The target is a bacterial zinc-binding protein.

Target sequence: MLQTIPTCGCSCNSSASRLIFSCSGCHDVGDLSDRVARKMEKDGLGKMACLAGIGGRVSGLMMSAEAASAIVAIDGCALNCAQKTLSQAGFDRVTHLCLADLAFKIGGTEVTDEAIARVVQHVNDIS

Starting nanobody: QVQLVESGGGLVQAGGSLRLSCAASGIDLDDYVTGWYRQAPGKERELVAGILPGGGDTYYADSVKGRFTISRDNAKNTVYLQMNSLKPEDTAVYYCAARDRSSSSSRYWGQGTQVTVSS

Structure prediction before any mutation:
Amino acid sequence: MLQTIPTCGCSCNSSASRLIFSCSGCHDVGDLSDRVARKMEKDGLGKMACLAGIGGRVSGLMMSAEAASAIVAIDGCALNCAQKTLSQAGFDRVTHLCLADLAFKIGGTEVTDEAIARVVQHVNDIS
Amino acid sequence: QVQLVESGGGLVQAGGSLRLSCAASGIDLDDYVTGWYRQAPGKERELVAGILPGGGDTYYADSVKGRFTISRDNAKNTVYLQMNSLKPEDTAVYYCAARDRSSSSSRYWGQGTQVTVSS
């Protein structure tokens, strides 16, 4: 009945939004980054947000990032496009994972459920 | 010592315009992500507009998009909020806030300026 709901339409959403961005690039490691972000959302570990919206300064995405309690950036390779995109938009403080640091390599990465689960666990460990 | 001072609030009829100013001392707003927040009675404080350091890209809440414009004058170390086509729902205390790009949760805040929009 009574909850901590404010009177002005702010719902009792106790989960501060953790936003998850992946580079979702053109290679197998980019595919893995994308699959990890989607898995994290499906598992209730955060909300996957559109990195391209940050790059384009799309107001809705910028507002969401500004309000987020935490931001995760997952890059498939060392070009770090997700991290750099967020930094250029004023978000330097992110939990960042580059899949190359877990020994995933372009052209040599099998995108399996086990690989996805391993990366998800690592993101949780470094958060 | 960092200080943000808002001004320009007041009473205006619906459809009218106001321009808010946020003058900063102790920090260079060109190095900060600066925003305007508002808090209506009984509501939580919400971000309505933001402006990035350097190039000055801007972003807006859906409720004010197209009506409000945030801008920065680096020579005066001041951020503005031009509010057009004001509605009674815009009635709130408006706060200027600034954070450096490496902070996600701590901000410098001004004291706020009241905006009241009558029907």

All structures and outcomes here are computed, with each verdict resting on a predicted interface's score rather than an experiment.

## Design 1: T34M

The binder's Thr34, in CDR1, has no steady contact with the target. Replacing it leaves the score essentially unchanged. Methionine finds no partner either, which probably explains the tie, and the starting sequence remains the working design.

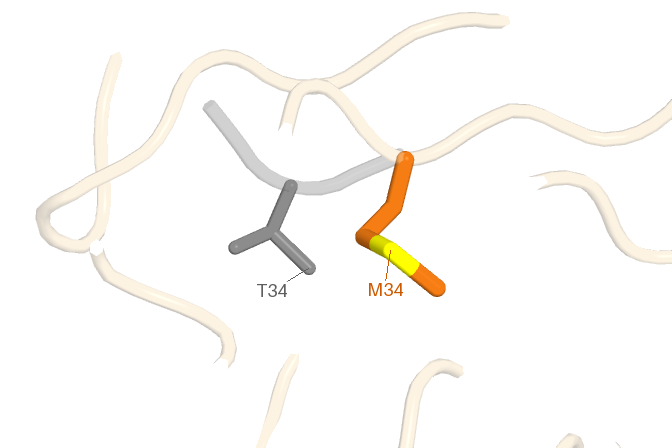
T34M, with the old side chain gray and the new one orange; target residues, blue in other close-ups, are too distant to draw. Here and below, any dashes link polar atoms that lie close in one sampled model; some don't hold up in repeat predictions, and the text doesn't count them.

## Design 2: L52W+R99Y

Leu52 in CDR2 rests against target Arg57, Met62 and Ala89. Arg99 in CDR3 forms a salt bridge with target Glu66, hydrogen-bonds to the Gly90 backbone and touches Phe91. The pair is predicted to destabilize the complex severely and is dropped. No reliable binding arrangement emerges. Crowding or the lost charge could be responsible.

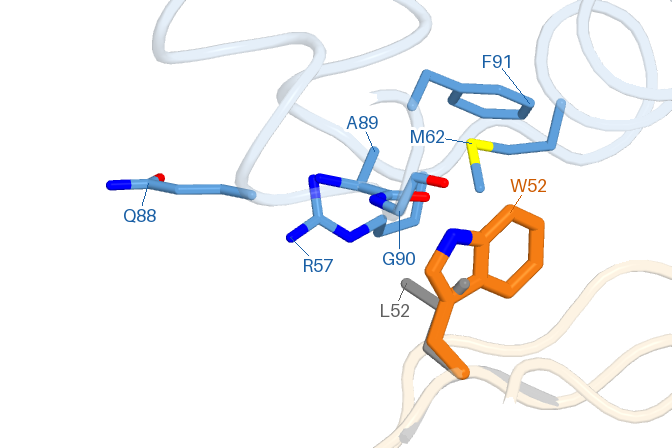
L52W overlaid on the earlier pose, with target Arg57, Met62 and Ala89.

## Design 3: R101K+S104Q

In CDR3, Arg101 touches target Gly90, hydrogen-bonds to the Ser87 backbone, and holds Asp92 through a salt bridge and a backbone-to-backbone hydrogen bond. Ser104 only grazes target Arg93. This design is superior by the score and becomes the working design. Lys101 keeps arginine's contacts, while Gln104 reaches target Phe91. That added packing may help, though neither replacement is tested alone.

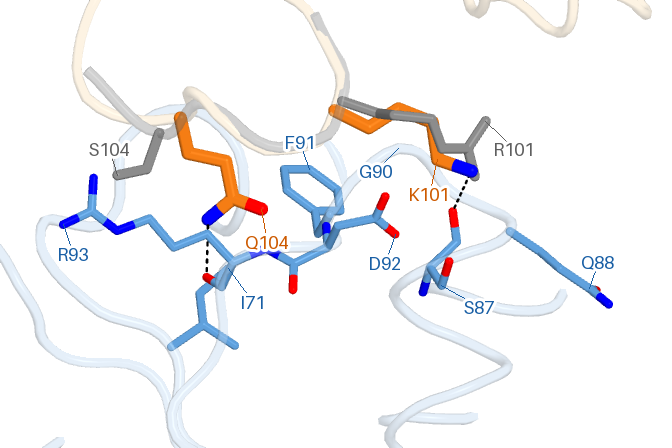
R101K+S104Q with target Ser87, Gly90, Phe91, Asp92 and Arg93.

## Design 4: R99Y

The binder's Arg99 still links target Glu66, Gly90 and Phe91. Tyrosine is expected to hurt badly, so arginine stays. The nanobody can no longer be placed with confidence, likely because a rigid, neutral ring cannot both pair with the carboxylate and reach the backbone.

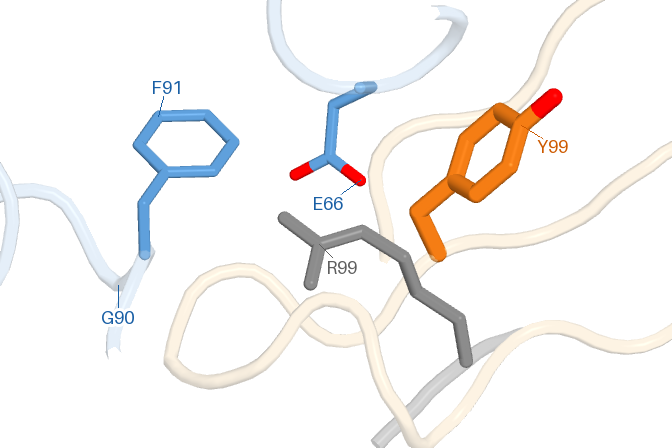
R99Y with target Glu66, Gly90 and Phe91.

## Design 5: L52G

Glycine removes the binder side chain lying against target Arg57, Met62 and Ala89. The result is far inferior by the score and is discarded. The nanobody docks differently, with Gly52 just brushing target Ser59 and Met63, which suggests that leucine's nonpolar packing sets the orientation.

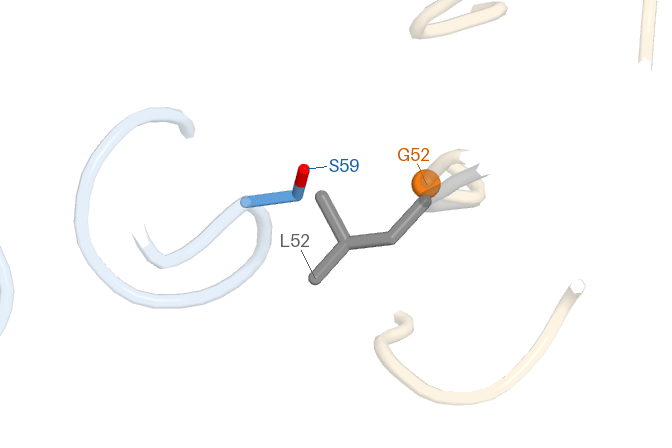
L52G near target Ser59, with the old binder overlaid on the new pose.

## Design 6: Q104I

The binder's Gln104 leans on target Phe91. Isoleucine is predicted to destabilize the complex greatly and is not kept. It retains Phe91 and adds target Ala70 and Ile71, so the contacts do not explain the loss. This loop position may prefer a polar side chain.

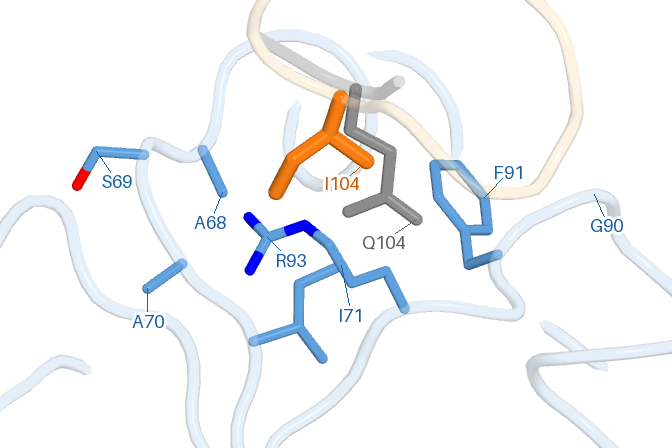
Q104I with target Ala70, Ile71 and Phe91.

## Design 7: L52R+K101R

The binder's Leu52 contacts target Arg57, Met62 and Ala89, while its Lys101 engages target Ser87, Gly90 and Asp92. By the score, the pair is far inferior, and both are dropped. The docking becomes uncertain. Arg101 was compatible with the starting interface, so suspicion falls mainly on Arg52, which would bring positive charge near target Arg57.

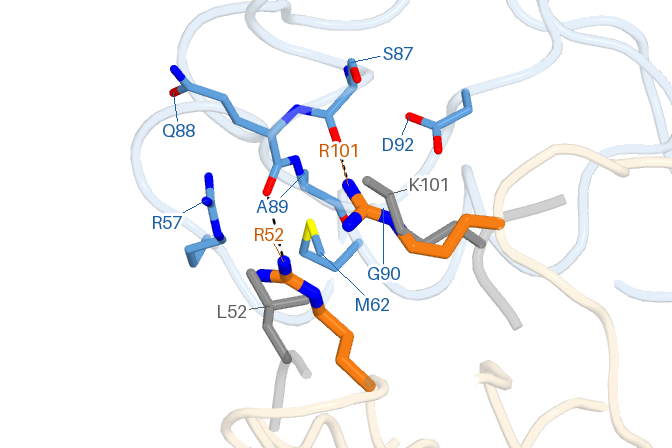
L52R+K101R with target Arg57, Met62, Ser87 and Asp92.

## Design 8: L52I+R99Y

These replacements alter the leucine beside target Met62 and the arginine paired with target Glu66. Together they are expected to hurt severely, and neither is retained. No dependable complex is predicted. R99Y is already very damaging alone, so little can be inferred about isoleucine.

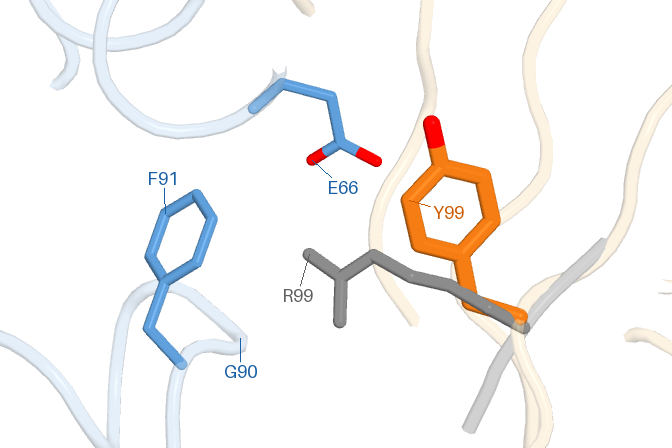
R99Y overlaid on the earlier pose, with target Glu66, Gly90 and Phe91.

## Design 9: L52M+Y59D

Leu52 and Tyr59, both in CDR2, share contact with target Met62. The tyrosine also covers target Ser59 and Met63 and hydrogen-bonds to Glu66. A large destabilization is predicted, and the working design stands. The binder has no clear placement. Aspartate would remove ring packing and might repel Glu66, although methionine's share is unknown.

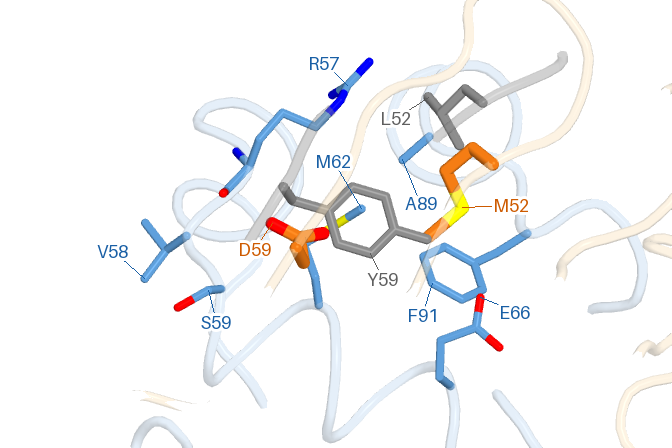
L52M+Y59D with target Arg57, Ser59, Met62 and Glu66.

## Design 10: D57E+R99D

Asp57 in CDR2 forms a salt bridge with target Arg57, as the binder's Arg99 does with target Glu66. This design proves far inferior by the score and is set aside. Its geometry is unreliable. Reversing the charge facing Glu66 is the likelier cause, but the longer acid at position 57 cannot be judged separately.

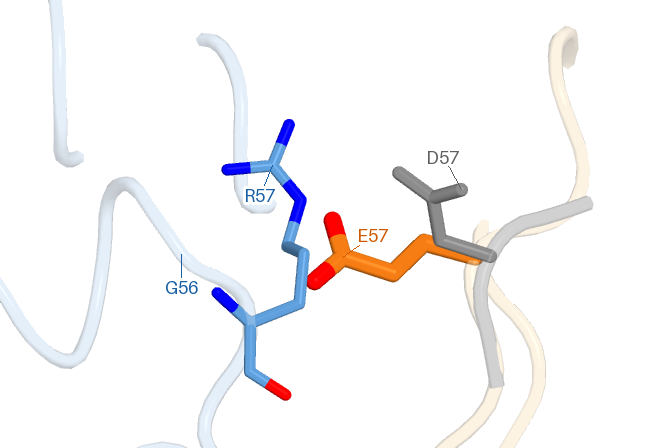
D57E overlaid on the earlier pose, with target Gly56 and Arg57.

## Design 11: L52R+Y59L

The binder's Leu52 and Tyr59 both meet target Met62, with the tyrosine also bonding to Glu66. Replacing them is expected to hurt greatly, so both stay.

In a shifted pose, Arg52 pairs with target Glu66 and bonds to the Ala89 backbone, while Leu59 touches target Met62 and Met63. The binder's Gln104 gains contact with target Ile71 and bonds to the Glu66 and Ala68 backbones. However, its Asp57 loses target Arg57, and its Arg99 loses the bond to target Gly90. The new contacts apparently cannot make up for those displaced.

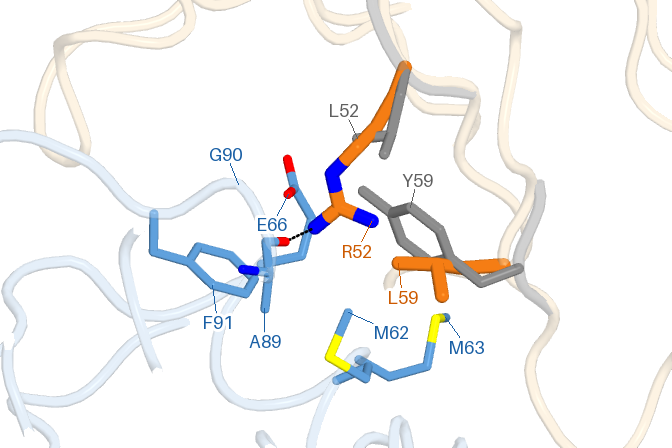
L52R+Y59L near target Met62, Met63, Glu66 and Ala89, with the old binder overlaid on the new pose.

## Design 12: S106Y

Ser106 in CDR3 makes no lasting target contact. Tyrosine is predicted to stabilize the complex and joins the working design. Tyr106 lies against target Glu66 and hydrogen-bonds to it, and the binder's Tyr59 now packs there too. Enclosing this glutamate seems to outweigh losing its salt bridge with binder Arg107, along with binder Gln104's contact with target Phe91.

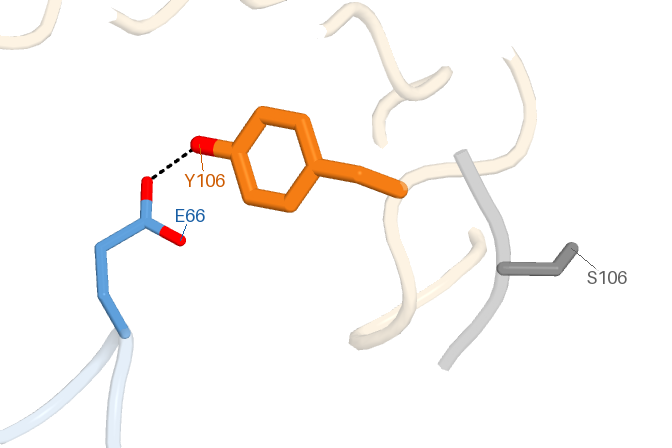
S106Y near target Glu66, with the old binder overlaid on the new pose.

## Design 13: G55T

Gly55 in CDR2 has no regular partner on the target. The threonine version is superior by the score and is carried forward. Thr55 also lacks steady contacts, so they offer no explanation. Reduced loop flexibility is one possibility.

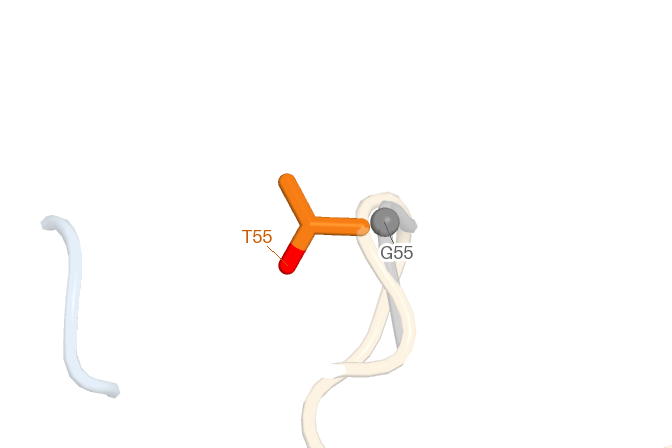
G55T, with no target residue near enough to draw.

## Design 14: L52F

Phenylalanine replaces the binder leucine nestled among target Arg57, Met62 and Ala89. It is expected to hurt substantially and is rejected. The prediction settles on no trustworthy pose. Both residues are nonpolar, so size and shape probably matter here as well.

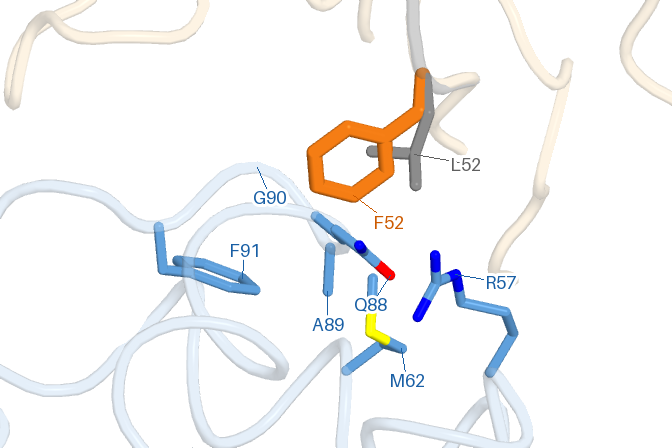
L52F overlaid on the earlier pose, with target Arg57, Met62 and Ala89.

## Design 15: Y59R

The binder's Tyr59 now spans target Ser59, Met62, Met63 and Glu66, hydrogen-bonding to the last. Arginine is predicted to destabilize the complex sharply, so tyrosine remains. No convincing arrangement is found. Although arginine could in principle pair with Glu66, it probably covers the methionines less well than an aromatic ring.

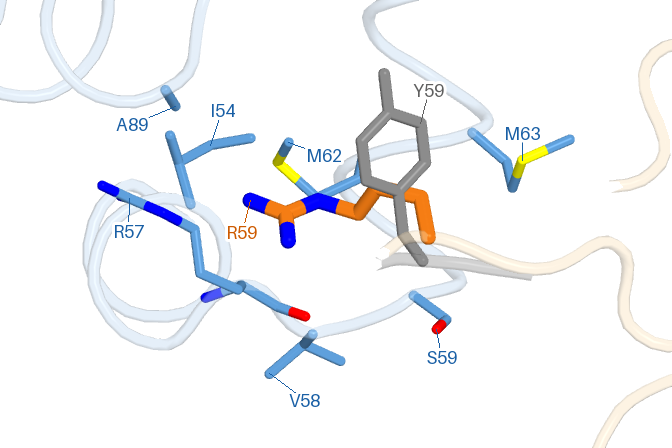
Y59R overlaid on the earlier pose, with target Ser59, Met62 and Met63.

## Design 16: S102W

Ser102 in CDR3 lightly brushes target Asp92 and Arg93. With tryptophan, the design is far inferior by the score and is discarded. Trp102 presses against both residues, but binder Leu52 loses target Met62, and binder Gln104 loses the hydrogen bond it now makes to the target's Ala68 backbone. Accommodating the large ring may disturb the wider interface.

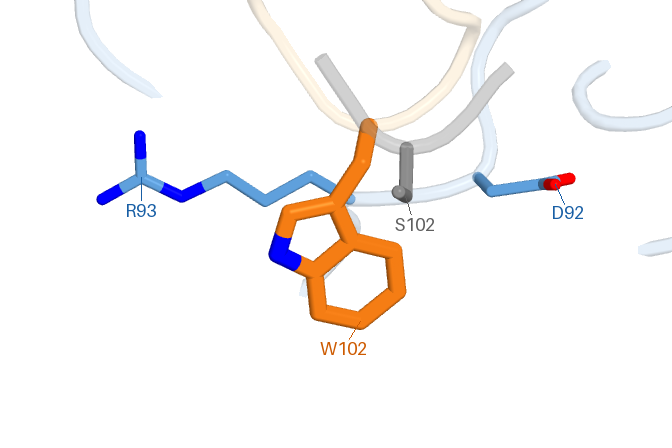
S102W with target Asp92 and Arg93.

## Design 17: Q104R+S105E

In CDR3, Gln104 bonds to the backbone of target Ala68, while Ser105 has no steady contact. The pair is expected to help and is adopted. Arg104 now lies against target Arg93, and Glu105 has no consistent partner. These contacts do not clearly explain the gain, and neither replacement can take sole credit.

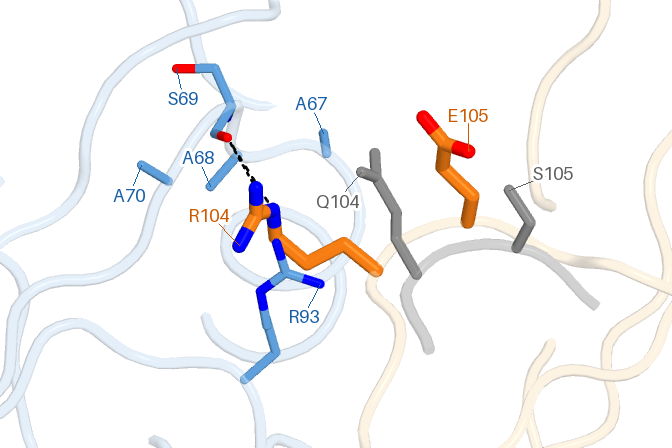
Q104R+S105E with target Ala68, Ser69, Ala70 and Arg93.

## The resulting design

The best design carries G55T+R101K+S104R+S105E+S106Y. It is far superior to the start by the score, and its interface is predicted with confidence.

Final sequence: QVQLVESGGGLVQAGGSLRLSCAASGIDLDDYVTGWYRQAPGKERELVAGILPGTGDTYYADSVKGRFTISRDNAKNTVYLQMNSLKPEDTAVYYCAARDKSSREYRYWGQGTQVTVSS

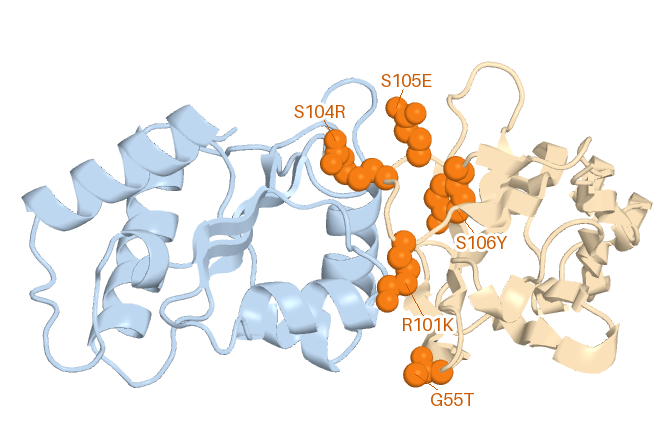
The final complex, with the target pale blue, the binder pale orange and side chains that differ from the start as orange spheres.

## What the predictions favor

The predictions favor a binder that surrounds target Glu66 and covers the neighboring methionines. On the binder, Arg99 supplies the positive charge, Tyr59 and Tyr106 add rings and hydrogen bonds, and Leu52 provides a medium-sized nonpolar fit against target Met62. Binder Asp57 pairs with target Arg57. The framework's Leu47 touches target Met63 and Glu66, and its Tyr60 makes a backbone hydrogen bond with target Ser59, though neither position is varied.

Gains come from around this core. Favored designs have Lys101 beside target Asp92, a long polar or charged residue at binder position 104, tyrosine at 106 and threonine at 55.

The predictions disfavor removing the positive charge at binder position 99, losing the ring at 59, or placing glycine or an aromatic residue at 52. Isoleucine at 104 and tryptophan at 102 are also best avoided: each adds local contacts yet is predicted to weaken binding.